The target is an ACT domain-containing protein from Verrucomicrobiota: MKLISIVTESRDGVTAEIAALLGENDINIESLDAEEANGTDVVTLSVDHYNRALQVLRDGGWNAVSEDAMLVRVRDEPGALARVAKRFLDAGVTVHSIRIVQRGGNWGVIAVSADPIEDARALVKDNLLTE

The starting binder is a nanobody (VHH): QVKLQQSGGGLVQPGGSLRLSCAASESIDSFNKMGWYRQAPGNQRELVATIIFGGRTDYADSVKGRFTISRDNAKNTVYLQMNNLEPGDTAVYYCNLPELLGSPSDLNYWGQGTQVTVSS

Predicted complex (target, then binder):
């Protein structure tokens, strides 16, 4: 059972809005977990129609992250993402995508899809948002 | 350069409590991992506790259930609450905030150290 993560700035009603959007599109939520830490909400859910749910959430303006991506905290300044990408390159890890999913003052959260995923997680373990 | 100012140590009897503070000169939201280390005379510096931005905490086995790491973002301060102190907890305690990924340098910021003495 694959999980979808939604990363957003904390506010009231996040889980209700997500549930309403999915329900309006005839997608059943099989499980939902929400955690809030330091002003960031991470909603993790499983659904009966995985790829369609990702698209519906993204079309609805949510930063929906597939299970095979990792959430990494990074510096938000010129050159920061280039330094992160080079770290993966130097370690022989192939990055398929990097997407900014949240910004705070001088920091951000990126969703990274990379292969081999275990090597990628080890490389950035101290900067993982949820792990 | 981020500066870390520590406070809160001292002399305490066994079973007592202390709270250590580590105030940062910048927002602690600019870091992901924050931690406390300690070093007793003749020993290597050892990890005591960590907290990450997402809220997960980890503790050395020797302090689990007695010590609690926390943070106050409004004060840019990381705390270590130490309860039920034992003579074996006697050490200099250091806070540590490593630079966030993607920074131009891989600096680790360290506080100046705070002596904790638990005397029988």
């Amino acid at each position: 059972m694959k999980l979808i993560s939604i990363v957003t700035e904390s506010r009231d009603g996040v889980t209700a809005e997500i549930a309403a959007l999915l329900g309006e599109n005839d997608i059943n939520i099989e499980s939902l977990d929400a955690e809030e830490a330091n002003g960031t909400d991470v909603v993790t859910l499983s659904v009966d129609h995985y790829n369609r749910a990702l698209q519906v959430l993204r079309d609805g303006g949510w930063n929906a992250v597939s299970e095979d991506a990792m959430l990494v905290r990074v510096r938000d300044e010129p050159g920061a993402l280039a330094r992160v990408a080079k770290r993966f390159l130097d370690a022989g890890v192939t990055v398929h995508s990097i997407r900014i999913v949240q910004r705070g003052g001088n920091w951000g959260v990126i969703a990274v899809s990379a292969d081999p995923i275990e090597d990628a997680r080890a490389l950035v373990k101290d900067n993982l948002l949820t792990e | 350069q981020v500066k870390l100012q520590q406070s809160g140590g001292g002399l305490v009897q066994p079973g007592g409590s202390l709270r250590l503070s580590c105030a940062a000169s910048e927002s602690i939201d600019s870091f992901n991992k924050m931690g406390w280390y300690r070093q007793a005379p003749g020993n290597q510096r050892e990890l005591v506790a960590t907290i990450i931005f997402g809220g997960r905490t980890d503790y050395a086995d020797s302090v689990k259930g007695r010590f609690t790491i926390s943070r106050d973002n409004a004060k840019n301060t990381v705390y270590l609450q130490m309860n039920n102190l034992e003579p074996g907890d006697t050490a200099v305690y250091y806070c540590n905030l490593p630079e966030l990924l993607g920074s131009p340098s891989d600096l680790n910021y360290w506080g100046q150290g705070t002596q904790v003495t638990v005397s029988s």

The site spans the target's strands around Glu35 to Val42, Val72 to Arg75 and Trp107, a helical face bearing Ala80, Arg83, Val84 and Arg87, and the tail from Lys125 to Glu131. Residues are numbered sequentially along each chain, without an antibody scheme. Every structure and binding change here is a computed prediction, and none has been observed. Each mutant is compared with the parent, the best design so far.

What does L100M do in the binder's CDR3, where Leu100 packs against the target's Arg73, Val74 and Trp107? The mutant ranks far worse. Methionine trades Arg73 for Arg75, and the binder's neighbouring Leu101 loses its backbone hydrogen bond to target Asn127. Leucine's branched shape probably seats the loop better.

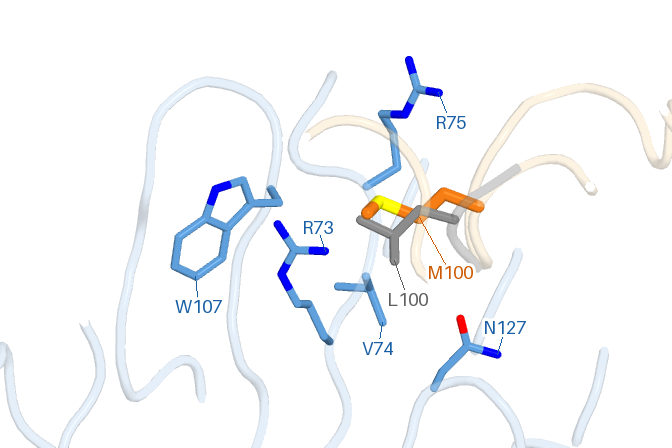
L100M beside target Arg73, Val74, Arg75 and Trp107, with the old side chain gray, the new one orange and target residues blue. Dashes in these pictures mark polar contacts in a single prediction; the discussion ignores those that don't recur across predictions.

How does G102N fare, given that CDR3's Gly102 hydrogen-bonds through its backbone to target Arg83? It ranks far worse. No reliable binding pose emerges, so any reason is tentative, but asparagine may be too bulky or polar this close to the helix.

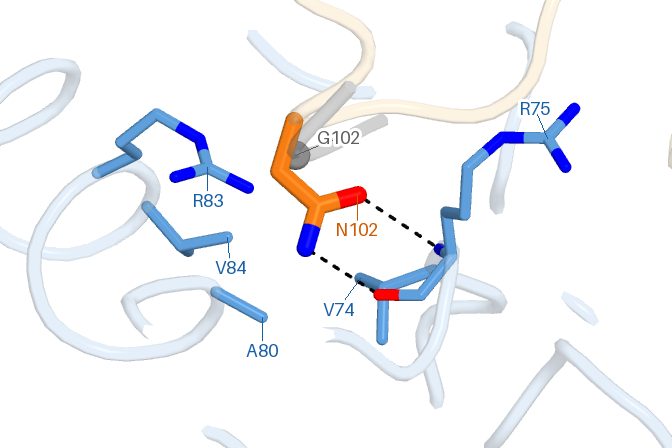
G102N near target Ala80, Arg83 and Val84.

And L101Y? The binder's Leu101 nestles among target Val74, Val84, Arg87, Val124 and Asn127, with backbone hydrogen bonds to Arg75 and Asn127. This mutant ranks far worse, and its placement is uncertain. A ring tipped with a hydroxyl may fit this largely hydrophobic pocket poorly.

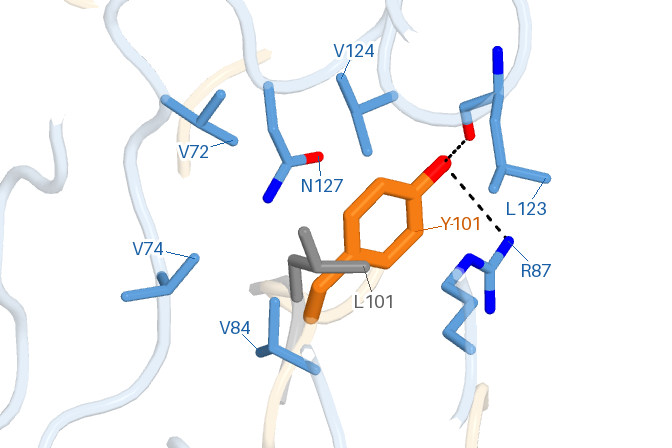
L101Y among target Val74, Val84, Arg87 and Val124.

What happens with S30H, F53S and L101F together? In the parent, CDR1's Ser30 hydrogen-bonds to target Asn106, CDR2's Phe53 lies against target Asn38, Arg73, Trp107 and Leu129, and Leu101 fills its pocket. The combination ranks far worse. The new Phe101 also reaches target Phe88 and Leu123, and His30 shifts to Trp107, but Ser53 only grazes the surface. Losing the ring at 53 may outweigh the added contacts, though no single substitution can be blamed.

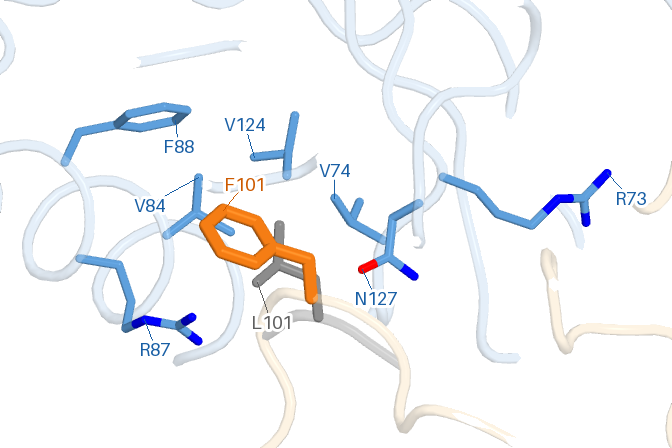
L101F with target Val74, Val84, Arg87 and Phe88.

What about L100A, which shortens the side chain resting on target Arg73, Val74 and Trp107? It ranks far worse. Alanine touches only Arg75, and the bond from the binder's Leu101 to target Asn127 goes again. A methyl group seems too small to brace the loop.

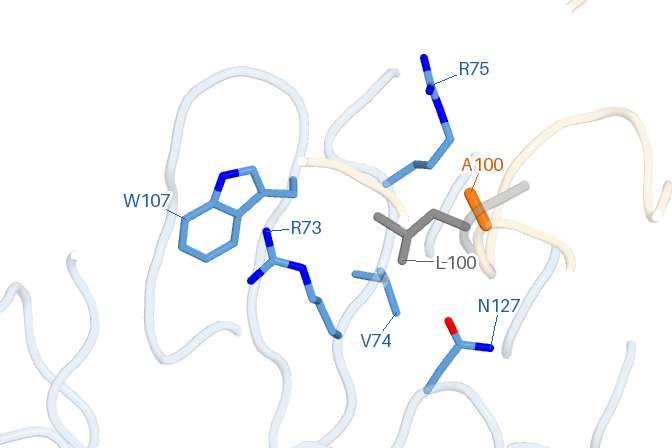
L100A beside target Arg73, Val74, Arg75 and Trp107.

How do S30D, G54N and L100P combine? Ser30 bonds to target Asn106, CDR2's Gly54 just brushes target Ala37 and Leu129, and Leu100 packs as before. The mutant ranks worse. Asp30 keeps the bond and Asn54 settles on Ala37, while Pro100 merely skims Arg75. Lost leucine packing is a plausible cost, although this mutant falls less than the single substitutions at 100.

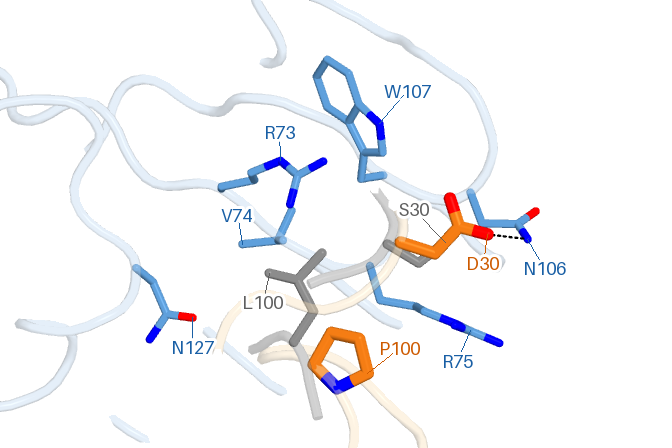
L100P and S30D with target Arg73, Arg75, Asn106 and Trp107.

Where do K33R, G54L and G102A lead? CDR1's Lys33 forms a salt bridge with target Asp126, Gly54 makes little contact, and Gly102 bonds to target Arg83. The mutant ranks better and becomes the parent, carrying all three forward. Arg33 keeps the bridge and adds hydrogen bonds to the target backbone at Lys125 and Glu131. Leu54 covers target Val42, Leu129 and Thr130, while Ala102 retains the Arg83 bond and meets Ala80. The binder's Arg56 also gains a salt bridge to target Glu35. Filling vacant space and gripping the tail probably both help, but the credit cannot be divided.

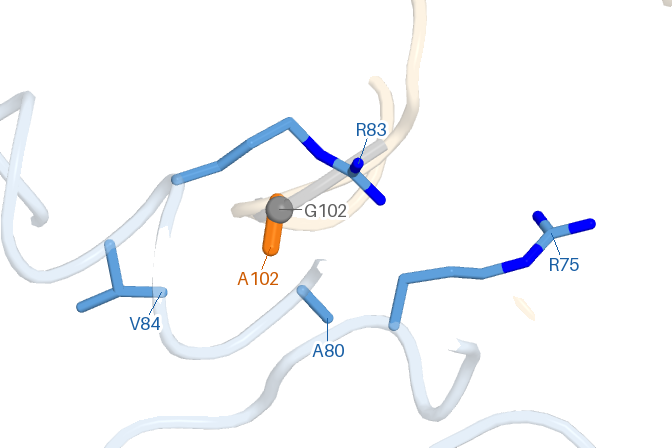
G102A near target Ala80, Arg83 and Val84.

What follows from N32D? CDR1's Asn32 rests on target Arg73 and Asn127 and hydrogen-bonds to the backbone of Asp126 and Leu128. The mutant ranks far worse. Aspartate keeps the packing but loses both bonds, probably because it cannot donate to backbone carbonyls as an amide can. It also puts a negative charge near target Asp126.

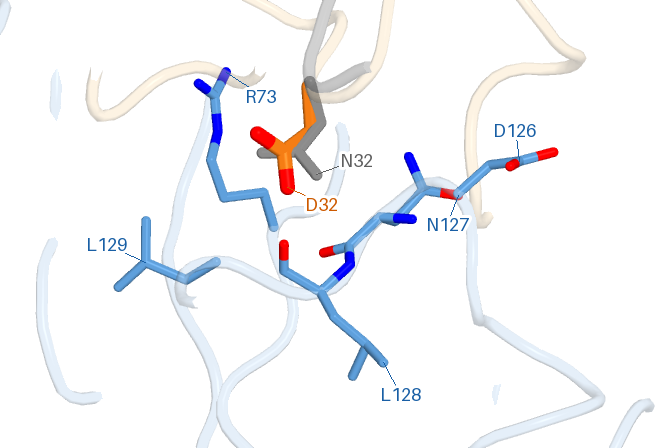
N32D among target Arg73, Asp126, Asn127 and Leu128.

How does the parent respond to I52T, L54N and A102G? CDR2's Ile52 lies on target Thr130 and Glu131, Leu54 on Val42, Leu129 and Thr130, and Ala102 on Ala80. The result ranks far worse. Thr52 finds no lasting contact, Asn54 swaps packing for a hydrogen bond to the backbone of target Leu129, and Gly102 leaves Ala80. The combined loss of nonpolar contact is the likely cause.

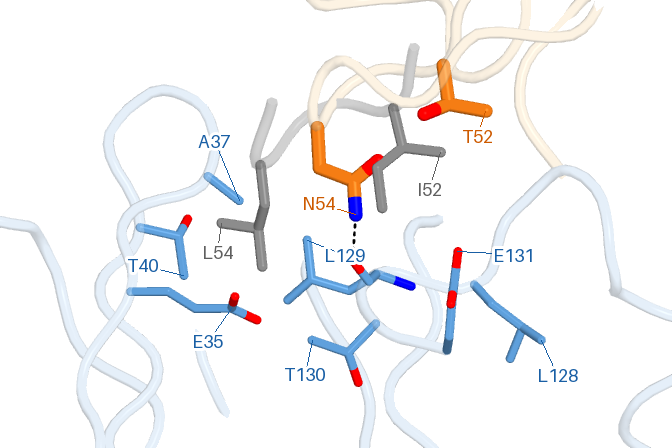
L54N and I52T near target Leu129, Thr130 and Glu131.

What is the effect of F53M alone? Phe53 now packs against target Asn38, Arg73 and Trp107, and its backbone bonds to Asn38. This mutant ranks worse. Methionine still lies on Asn38 and Arg73 but gives up Trp107 and the bond, suggesting that a flat ring suits this surface better than a flexible chain.

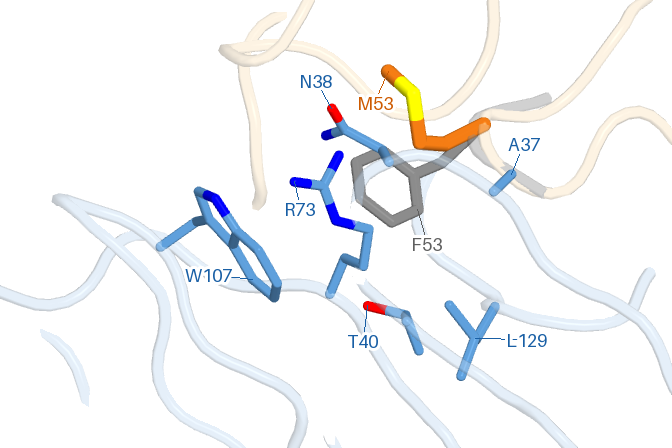
F53M beside target Asn38, Arg73 and Trp107.

And S30N, N32Q and F53S? Ser30 now only brushes target Asn106, Asn32 bonds to the tail's backbone, and Phe53 spans target Asn38, Arg73 and Trp107. Together they rank worse. The longer Gln32 touches more of the tail, bonding to the backbone of Leu128 and Leu129, but Asn30 and Ser53 hardly engage the target. The missing ring may again cost more than is gained.

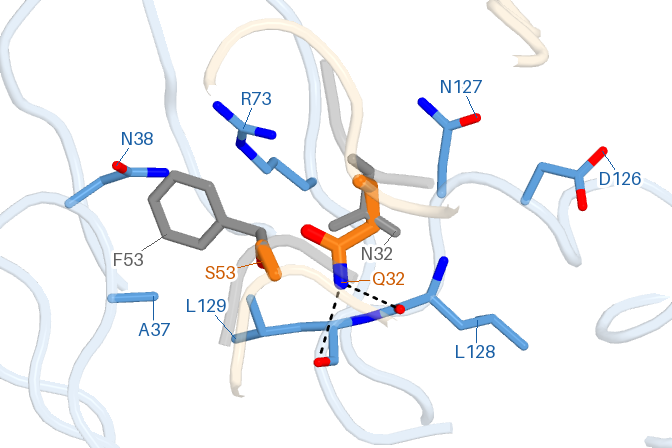
N32Q and F53S with target Asn38, Arg73, Leu128 and Leu129.

What comes of D29G, F53G and L101Q? CDR1's Asp29 bonds through its backbone to target Arg73, Phe53 packs on that arginine, and Leu101 sits among the target's valines. The mutant ranks far worse and has no dependable pose. Removing the ring while making the pocket residue polar could weaken two anchors at once.

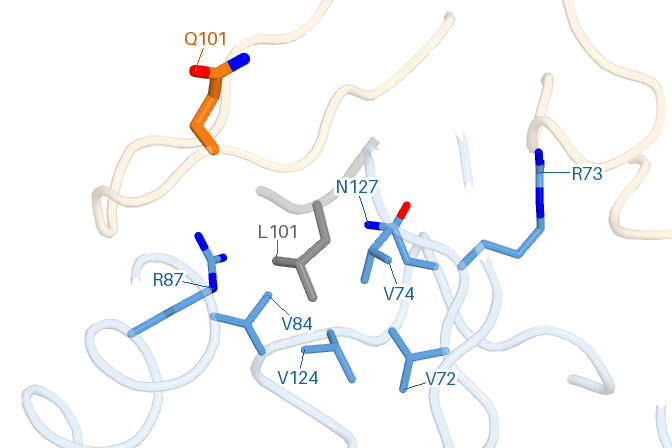
L101Q, overlaid on the parent's pose, among target Val74, Val84 and Val124.

How do N32Y, F53Y and L101Q fare, replacing the amide on the target's tail, the ring by its Trp107 and the leucine in its pocket? They rank far worse, and the binder cannot be placed with confidence. Glutamine at 101, shared with the previous mutant, is a suspect, though either tyrosine could contribute.

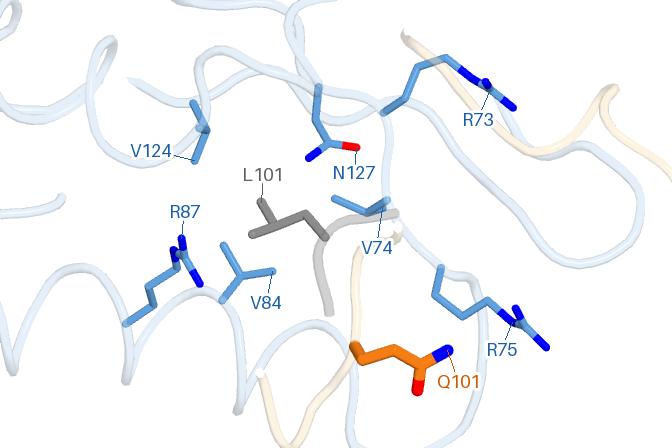
L101Q, overlaid on the parent's pose, near target Val74, Val84, Arg87 and Asn127.

What do S30L, F31K and A102M bring? Ser30 grazes target Asn106, CDR1's Phe31 bonds through its backbone to target Arg73, and Ala102 sits against Ala80. This mutant ranks far worse. Leu30 gains packing on target Asn106 and Trp107, and Lys31 keeps the backbone bond. Met102 moves to target Arg87, while the binder's Leu101 loses both that contact and its backbone bond to Arg75. Bulk at 102 may displace CDR3, although it is not tested alone here.

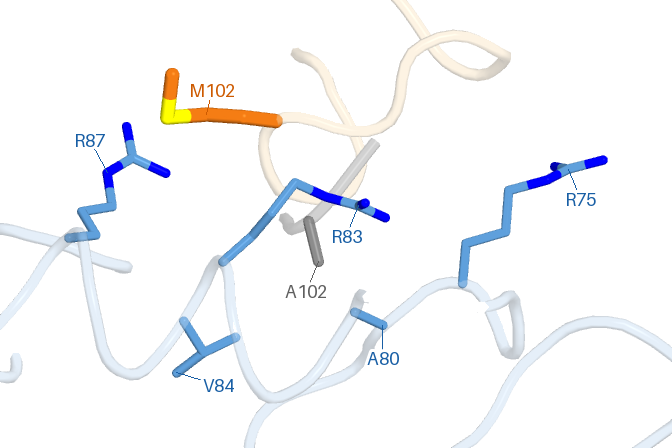
A102M near target Ala80, Arg83 and Arg87.

What about S30A, L54D and L100K? Ser30 makes little contact, Leu54 covers target Val42, Leu129 and Thr130, and Leu100 rests on target Arg73 and Val74. The mutant ranks far worse, with no trustworthy pose. Like charges may repel, since Asp54 would lie near target Glu35 and Lys100 near Arg73 and Arg75.

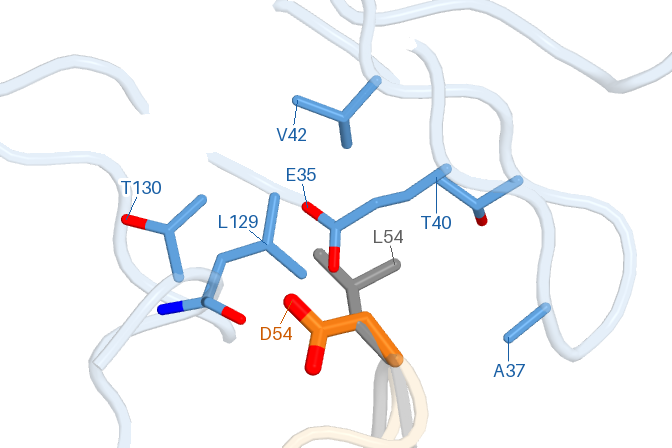
L54D, overlaid on the parent's pose, near target Glu35, Val42 and Leu129.

How does L54M change the position that packs on target Val42, Leu129 and Thr130? It ranks better and is carried forward. Methionine leaves Thr130, keeps Val42 and Leu129, and extends over Glu35, Glu36, Ala37 and Thr40. Its flexible chain probably follows this surface more closely, enough to offset the binder's Arg56 losing its salt bridge to target Glu35.

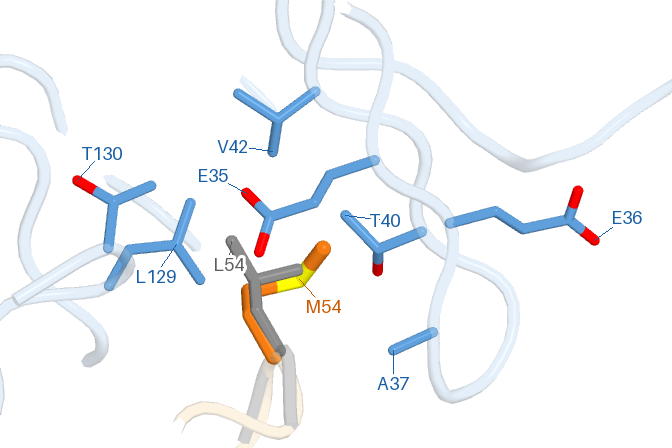
L54M among target Glu35, Ala37, Thr40, Val42 and Leu129.

The best design carries K33R, G54M and G102A, and ranks better than the start with a confidently predicted interface: QVKLQQSGGGLVQPGGSLRLSCAASESIDSFNRMGWYRQAPGNQRELVATIIFMGRTDYADSVKGRFTISRDNAKNTVYLQMNNLEPGDTAVYYCNLPELLASPSDLNYWGQGTQVTVSS

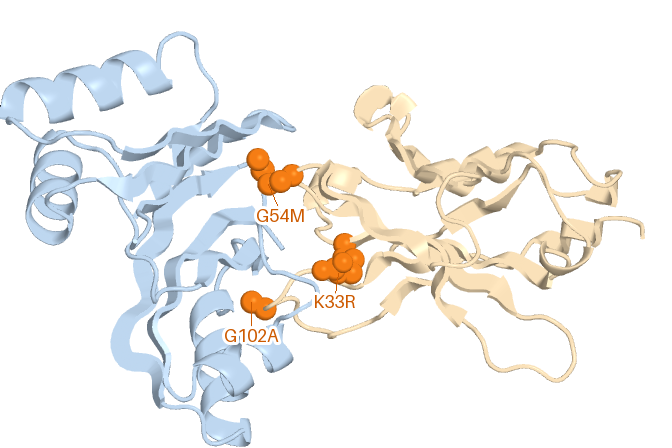
The final complex, with the target pale blue, the binder pale orange and side chains that differ from the start as orange spheres.

For this target, the predictions favor leucine at binder positions 100 and 101, the first against target Arg73 and Val74 and the second in the pocket lined by Val74, Val84 and Val124. Position 102 appears to need a small residue beside the helix, with alanine in the best design. In CDR2 they favor phenylalanine at 53 and a long nonpolar side chain at 54, where methionine outranks leucine. The target's tail is held by the binder's Asn32 donating hydrogen bonds, Arg33 pairing with target Asp126, and Ile52 packing alongside.

The predictions argue against reshaping either CDR3 leucine, adding bulk at 102, removing the ring at 53 or placing an acid at 32. Polar residues at 54 appear only in combined mutants, all of which rank lower. Extra contacts do not seem to repay the loss of one of these anchors.